The binder, a nanobody, covered a surface of a putative quinol monooxygenase from Alphaproteobacteria where helices meet strands. Aromatic and aliphatic side chains formed a nonpolar patch there, with lysines and glutamates nearby.

Target sequence: MFAVTVTFQVDPSQITPFKAAMRINAQSTLTQEEGCRQFDVCTTPERPSEVFLYEIYDNEAAFKSHMTTSHFEAFGQATKGMVISKDVKLFSEVQR

Starting nanobody: QVQLQESGGGLVQPGGSLRLSCAASGRISSVDAMGWFRQAPGKGREFVASINILLGKIDYTDSVKGRFTISRDNAKNTMYLQMNNLKPEDTATYYCARDLYSSAAAFRTGAEHWGQGTQVTVSS

Predicted complex (target, then binder):
Amino acid sequence: MFAVTVTFQVDPSQITPFKAAMRINAQSTLTQEEGCRQFDVCTTPERPSEVFLYEIYDNEAAFKSHMTTSHFEAFGQATKGMVISKDVKLFSEVQR
Amino acid sequence: QVQLQESGGGLVQPGGSLRLSCAASGRISSVDAMGWFRQAPGKGREFVASINILLGKIDYTDSVKGRFTISRDNAKNTMYLQMNNLKPEDTATYYCARDLYSSAAAFRTGAEHWGQGTQVTVSS
């Protein structure tokens, strides 16, 4: 298994449309990508402009495939200019 | 935080060559997209070339295909743009750019992080 974590800091004025675009991306990833095992979109009221992703793929190749999908591209286009910062970490070892 | 610094700009004659460098300070990850944009006086910033590090995918704007080559040296954390057969219309400020966790198409429309730019002037 291959895990990916993403933390977005989003422009507070654009958090609502950002979350809407992310919901579409998460749903498309889970329904269209056989190699995606889990795609969680995490938020908390205490940090309303922060969005955390926890993604699990079969392997690194499945994650590479995810980055080539039309829904990932559409997410990137739809959210252009909304993101203040991103933090991305890759994990090649996942134990459950 | 990644910082980007361009170098290698200058004045050249039509048909000449230049090699631009973009040195990155800080951590570059495999999910980065990096590339070059340019801005001529009085015009908007336009896409020139990109590399998606994870996918190894390279992209060029049509007007530079066959003349420009983007490359990367992982050991030096440096990206290059080899520009051959330069034309007056290539005159611009060239910017190194970086996005994290970004598709190729999203990168073409702009990036989150920019260098300060290096001037390329092509004239006789």

Every structure and every verdict on binding came from computation, not measurement. Residues are numbered sequentially along each chain, not by an antibody scheme.

At the start, the binder's Val31 in CDR1 and Leu54 and Leu55 in CDR2 lay around the target's Phe63 and Lys64. CDR3 placed Tyr101 among the target's nonpolar residues and made polar contacts with its Lys80 and Lys86. All changes below were in the binder.

The first variant, Asn52 to Ser with Gly110 to Val, was predicted to bind the target about as well as the starting design. In CDR2, Asn52 had only grazed the target's Met67, and serine made no lasting contact. In CDR3, valine rested against the target's Lys80, where glycine had made a backbone hydrogen bond. The binder's Tyr101 lost its hydrogen bonds, but it and Val31 gained contact with the target's Met67, so gains and losses may have cancelled. Neither change was kept.

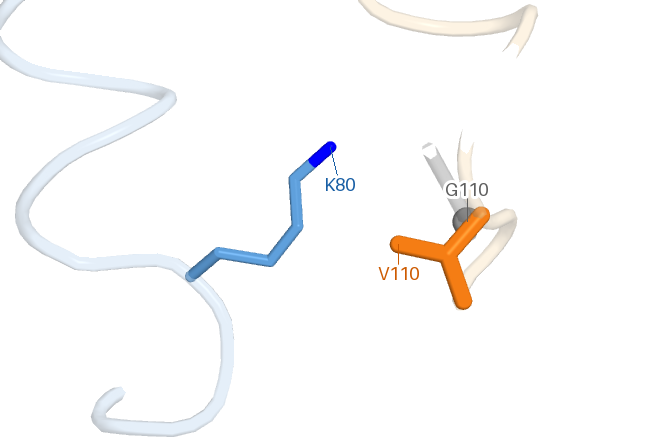
Gly110 to Val is shown beside the target's Lys80, with the old residue gray, the new orange and the target blue. Throughout, dashed lines are the polar contacts of just the one model drawn; only those that persist from model to model count as bonds in the text.

Following Tyr101 to Lys and Phe107 to Leu, both in CDR3, the target was expected to be bound less well than by the running best. Tyr101 had lain against the target's Val6, Phe8, Phe63, Phe72 and Val88, whereas Phe107 had hardly reached its Lys80. The variant could not be placed reliably, so its contacts were unknown. A charge in nonpolar surroundings was a plausible cause, but the changes were not separated. Both were dropped.

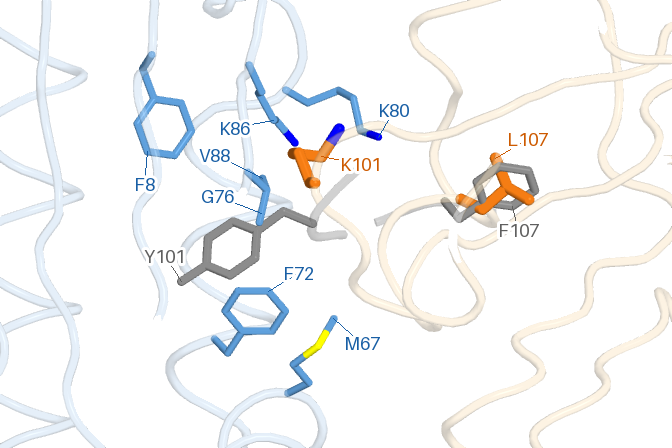
Tyr101 to Lys and Phe107 to Leu are laid onto the earlier design's pose, near the target's Phe8, Phe72, Lys80 and Val88.

With Ala106 changed to Val, the modelled interaction was reinforced. This CDR3 residue kept its contact with the target's Gly76 and its backbone hydrogen bond to Lys80, and now reached Gln77 too. A helical glycine leaves room beside it, which the larger valine probably filled. Although the binder's Leu55 and Tyr101 gave up some packing, this variant became the running best.

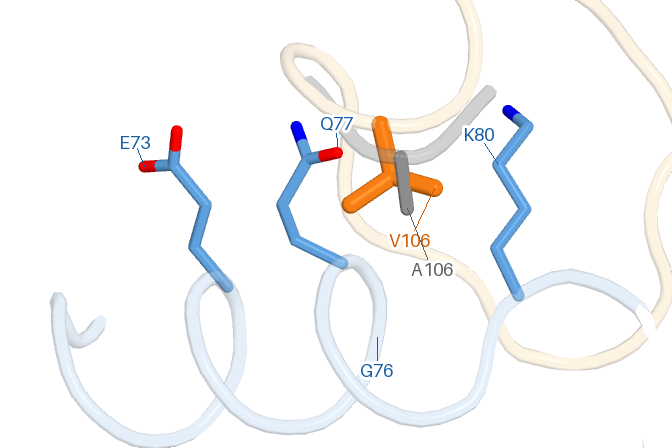
Ala106 to Val is shown with the target's Glu73, Gly76, Gln77 and Lys80.

Predicted binding strength for the Leu100 to Val variant was higher than for the running best. Either residue at this CDR3 position lay against the target's Lys86 and hydrogen-bonded to it through the backbone, so local contacts did not explain the gain. Elsewhere, the binder's Leu55 recovered its contact with the target's Thr68. Val100 was carried forward with Val106.

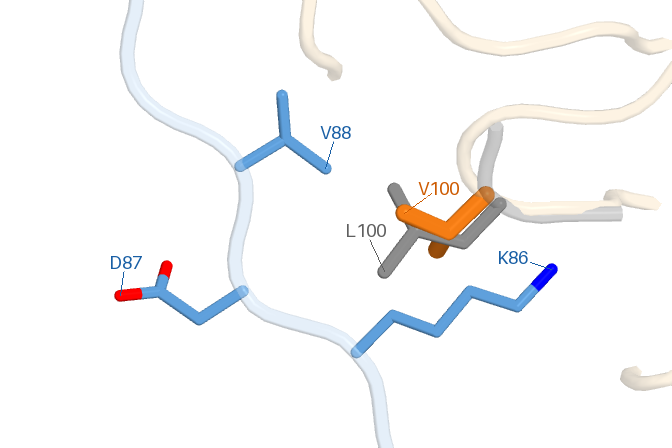
Leu100 to Val is shown with the target's Lys86, Asp87 and Val88.

The Leu55 to Ser variant was predicted to bind the target far worse. Leucine had rested on the target's helical Lys64, Met67 and Thr68, while serine held no steady contact. The small polar side chain was presumably unable to cover that surface, and leucine stayed.

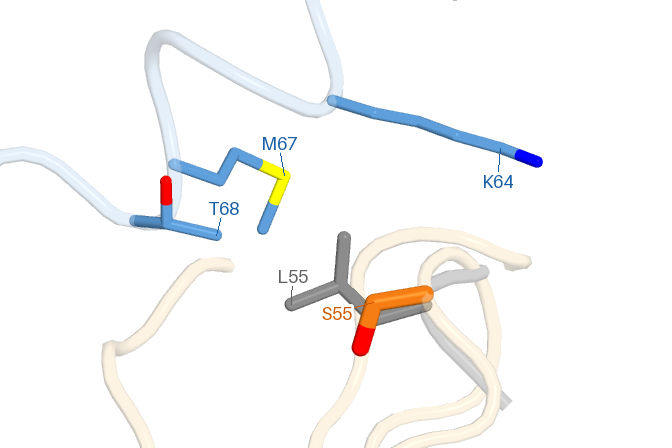
Leu55 to Ser is shown with the target's Lys64, Met67 and Thr68.

Following Val100 to Leu and Tyr101 to Phe, binding was expected to be weaker than for the running best. Phenylalanine kept the ring's packing but lacked the hydroxyl, which by this stage bonded to the target's His66. Leucine made the same contacts as valine, yet it reversed an earlier improvement, so the loss could not be assigned to the missing hydroxyl. Both changes were discarded.

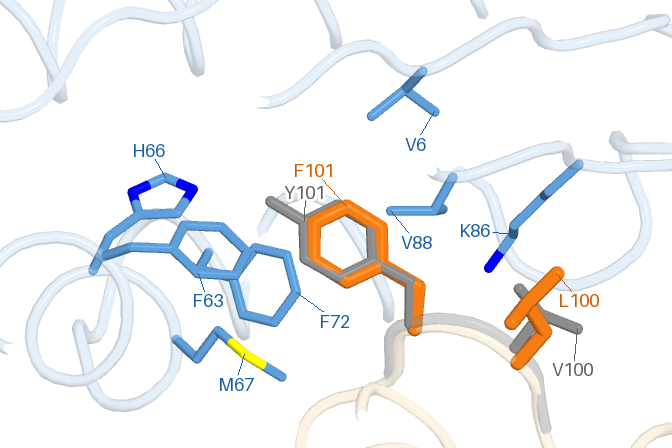
Tyr101 to Phe and Val100 to Leu are shown with the target's Phe63, His66, Phe72 and Lys86.

With Leu54 changed to Tyr, the computed strength of the interaction was essentially undisturbed. Tyrosine kept leucine's contacts with the target's Phe63 and Lys64, extended to Glu60, Met67 and Leu90, and added hydrogen bonds to Glu60 and Lys64. However, the binder's Val31 and Leu55 both lost packing. The larger ring apparently gained ground at its neighbours' expense, and leucine was retained.

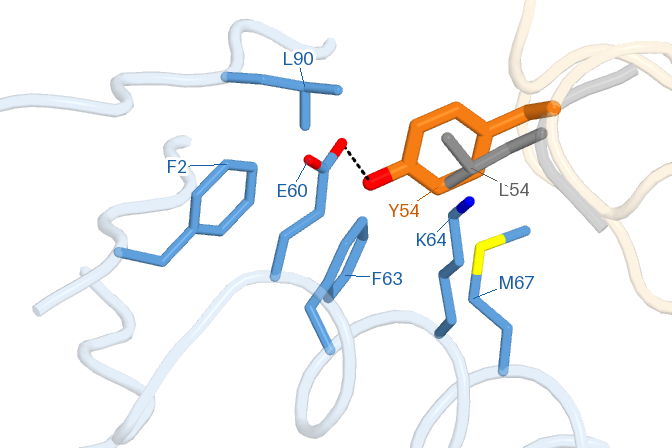
Leu54 to Tyr is shown with the target's Glu60, Phe63, Lys64, Met67 and Leu90.

Predicted binding strength for the Leu55 to Asp variant was far lower than for the running best. Like serine, aspartate lost hold of the target's Lys64, Met67 and Thr68, and it formed no salt bridge with the lysine. This suggested that the site rewarded nonpolar cover, including cover of the lysine's hydrocarbon stem. The change was rejected.

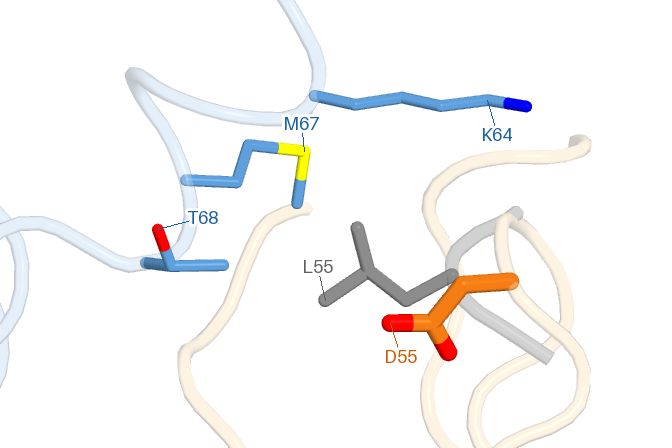
Leu55 to Asp is shown with the target's Lys64, Met67 and Thr68.

The variant combining Leu55 to Phe with Gly110 to Ala was predicted to bind worse. Phenylalanine touched the same target residues as leucine. Alanine leaned on the target's Lys80, but the hydrogen bonds to that lysine from binder positions 106, 109 and 110 disappeared. Their loss may have mattered, although a poorer fit of the ring could not be excluded. Neither change was kept.

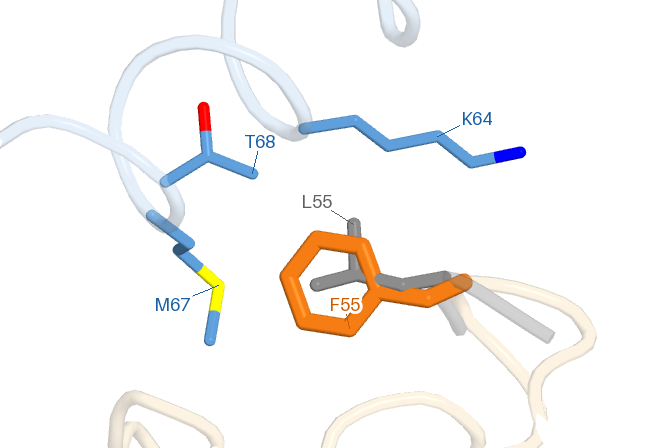
Leu55 to Phe is shown with the target's Lys64, Met67 and Thr68.

Following Leu54 to Ala, the target was expected to be bound far more weakly than by the running best. Alanine made a backbone hydrogen bond to the target's Lys64 but no longer packed against it or Phe63, and the binder's Leu55 lost the target's Met67. A methyl group seemed too small to replace leucine's buried surface, so leucine stayed.

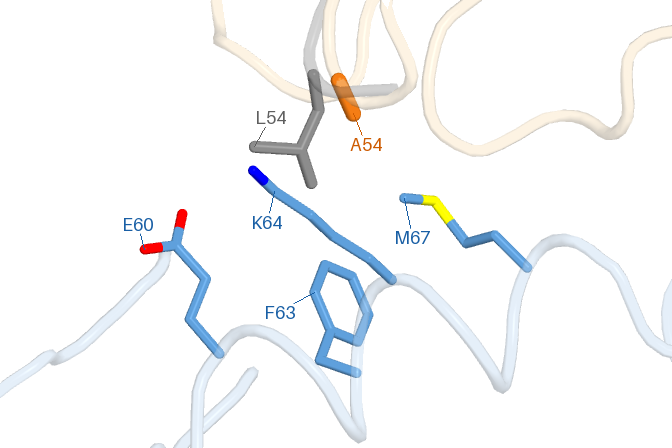
Leu54 to Ala is shown with the target's Glu60, Phe63, Lys64 and Met67.

With Tyr101 changed to Asp, the modelled interaction was severely undermined. Aspartate formed a salt bridge with the target's Lys86 and still touched Phe72 and Val88, but lost Phe63, Met67 and the hydrogen bond to His66. The ion pair probably could not repay the cost of removing the ring and partly burying a charge. Tyrosine was retained.

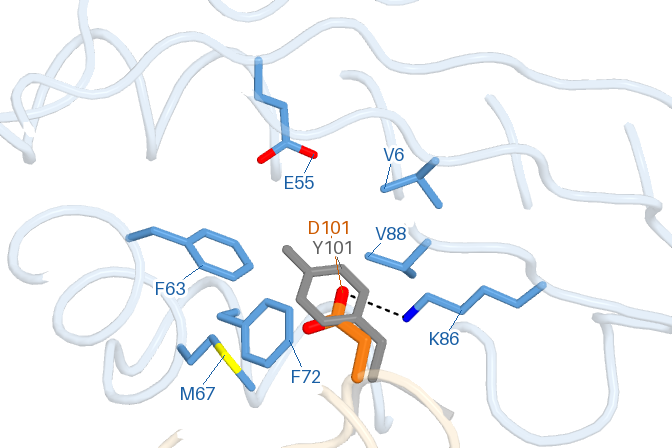
Tyr101 to Asp is shown with the target's Phe63, Met67, Phe72, Lys86 and Val88.

Computed binding strength for the Tyr101 to Arg variant was lower than for the running best. Arginine paired with the target's Glu55, bonded to His66 and lay along Val6, Phe72 and Val88. Its long chain may explain why it cost less than aspartate, but it too abandoned Phe63 and Met67, and it was not kept.

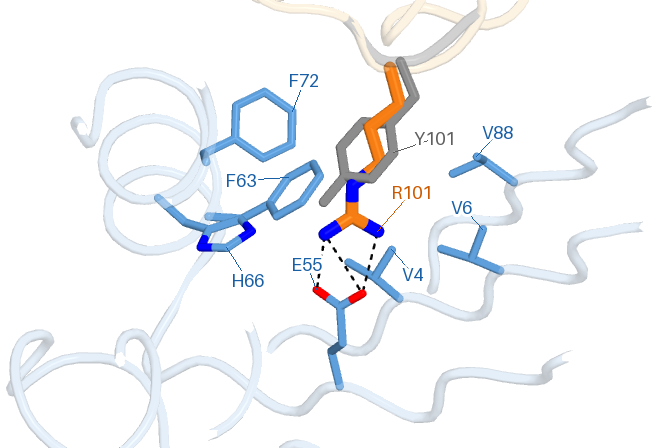
Tyr101 to Arg is shown with the target's Val6, Glu55, His66, Phe72 and Val88.

The Leu54 to Pro variant was predicted to bind the target worse. Proline touched the target's Met67 instead of Phe63 and Lys64, while the binder's Leu55 lost that methionine. As with alanine, leaving Phe63 was a likely cause, perhaps softened here by the packing that proline still offered. Leucine remained.

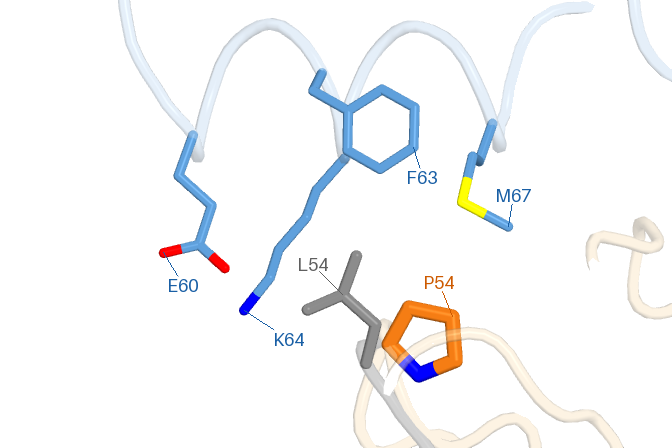
Leu54 to Pro is shown with the target's Glu60, Phe63, Lys64 and Met67.

Following Leu54 to Trp and Gly110 to Leu, binding was expected to fall below that of the running best. Tryptophan covered the target's Glu60, Phe63 and Lys64, but the binder's Val31 and Leu55 lost contacts, much as they had with tyrosine. Leu110 gave up the hydrogen bond to the target's Lys80 and found no replacement. Either change could have been responsible, and both were dropped.

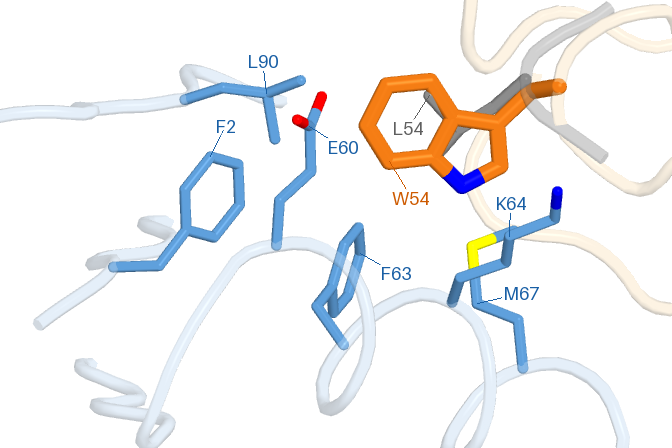
Leu54 to Trp is shown with the target's Glu60, Phe63, Lys64 and Leu90.

With Ala33 changed to Val and Ser102 to Gly, the predicted interaction was reinforced. Position 33 in CDR1 made no steady contact before or after, and position 102 in CDR3 only brushed the target's Met67 and Phe72 in both forms. The binder's Val31 gained the target's Met67, while its Leu55 and Ser103 lost some packing. These contacts did not explain the gain, which may have involved loop shape. Both changes joined the running best.

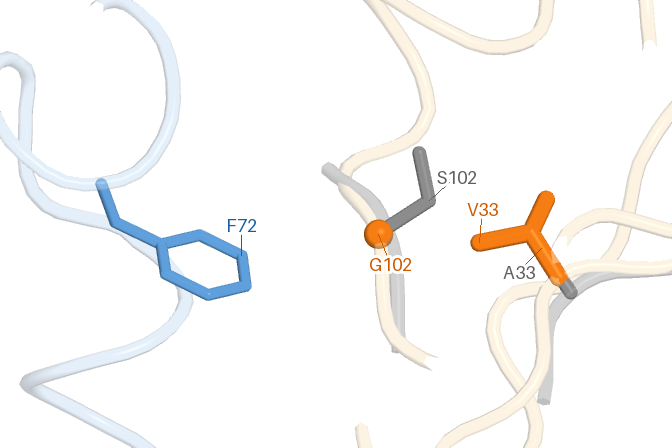
Ser102 to Gly and Ala33 to Val are shown with the target's Phe72.

Predicted binding strength for the Gly110 to Tyr variant was far lower than for the running best. Tyrosine lay against the target's Lys80 and bonded to the backbone of Gly81. However, the backbone hydrogen bonds from binder positions 106 and 110 to Lys80 were lost, as was that from Tyr101 to the target's Lys86. The bulky ring appeared to unsettle CDR3 more widely, and it was rejected.

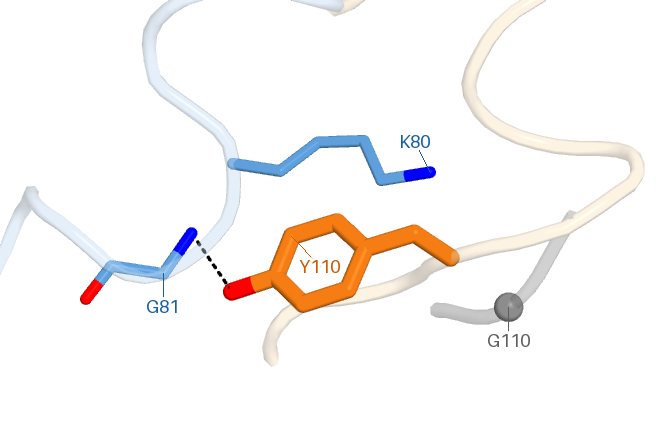
Gly110 to Tyr is shown with the target's Lys80 and Gly81.

The Val31 to Ile variant was predicted to bind worse. Valine had touched the target's Phe63, Met67, Val88 and Leu90, whereas isoleucine kept only the strand residues Val88 and Leu90. Since the larger side chain covered less, shape probably mattered more than added hydrophobicity. Valine stayed.

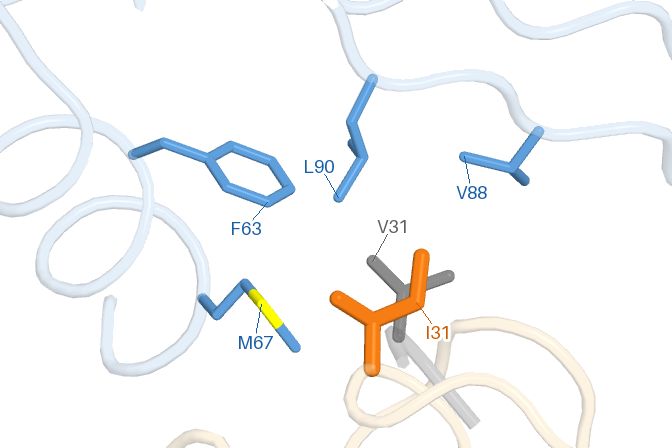
Val31 to Ile is shown with the target's Phe63, Met67, Val88 and Leu90.

Following Gly110 to Arg, the target was expected to be bound less well than by the running best. Arginine replaced the backbone hydrogen bond to the target's Lys80 with packing, which brought like charges together, and the binder's Val31 lost the target's Met67. Valine had lost the same bond without a net penalty, though in an earlier background and alongside another change, so size or charge may also have contributed. Glycine was retained.

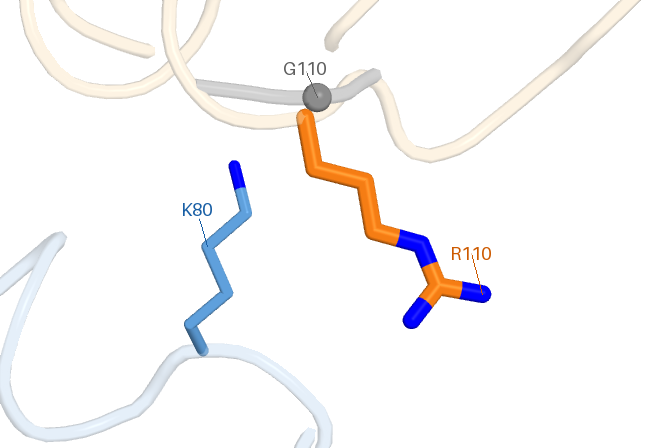
Gly110 to Arg is shown with the target's Lys80.

The best design overall carried Ala33 to Val, Leu100 to Val, Ser102 to Gly and Ala106 to Val. It was predicted to bind far better than the starting nanobody, and its interface was modelled with confidence.

Final nanobody: QVQLQESGGGLVQPGGSLRLSCAASGRISSVDVMGWFRQAPGKGREFVASINILLGKIDYTDSVKGRFTISRDNAKNTMYLQMNNLKPEDTATYYCARDVYGSAAVFRTGAEHWGQGTQVTVSS

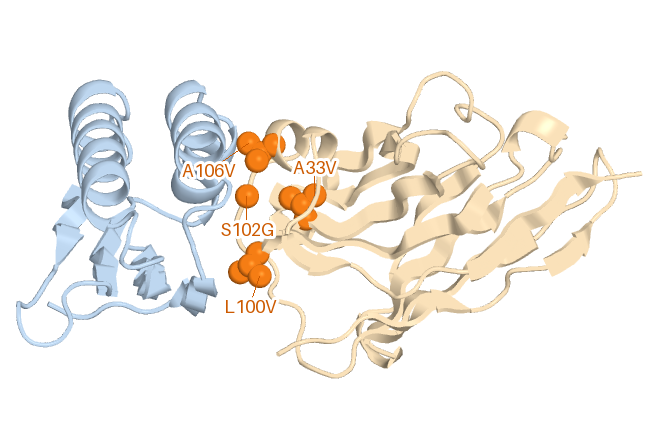
The whole final complex is shown with the target pale blue, the binder pale orange and the changed side chains as orange spheres.

The predictions favored a binder that covered the target's patch around Phe63, Met67, Phe72 and Val88 with well-fitted, uncharged side chains. Binder position 101 suited an aromatic ring, position 31 valine, and positions 54 and 55 leucine, with tyrosine tolerated at 54. Valine was favored at 100, beside the target's Lys86, and at 106, over its Gly76 and Gln77. Glycine at 110 preserved a backbone hydrogen bond to the target's Lys80, while the binder's Val33 and Gly102 were supported only as a pair. The predictions argued against a charge at 101 even when it formed a salt bridge, small polar residues at 55, alanine or proline at 54, isoleucine at 31, and large side chains at 110.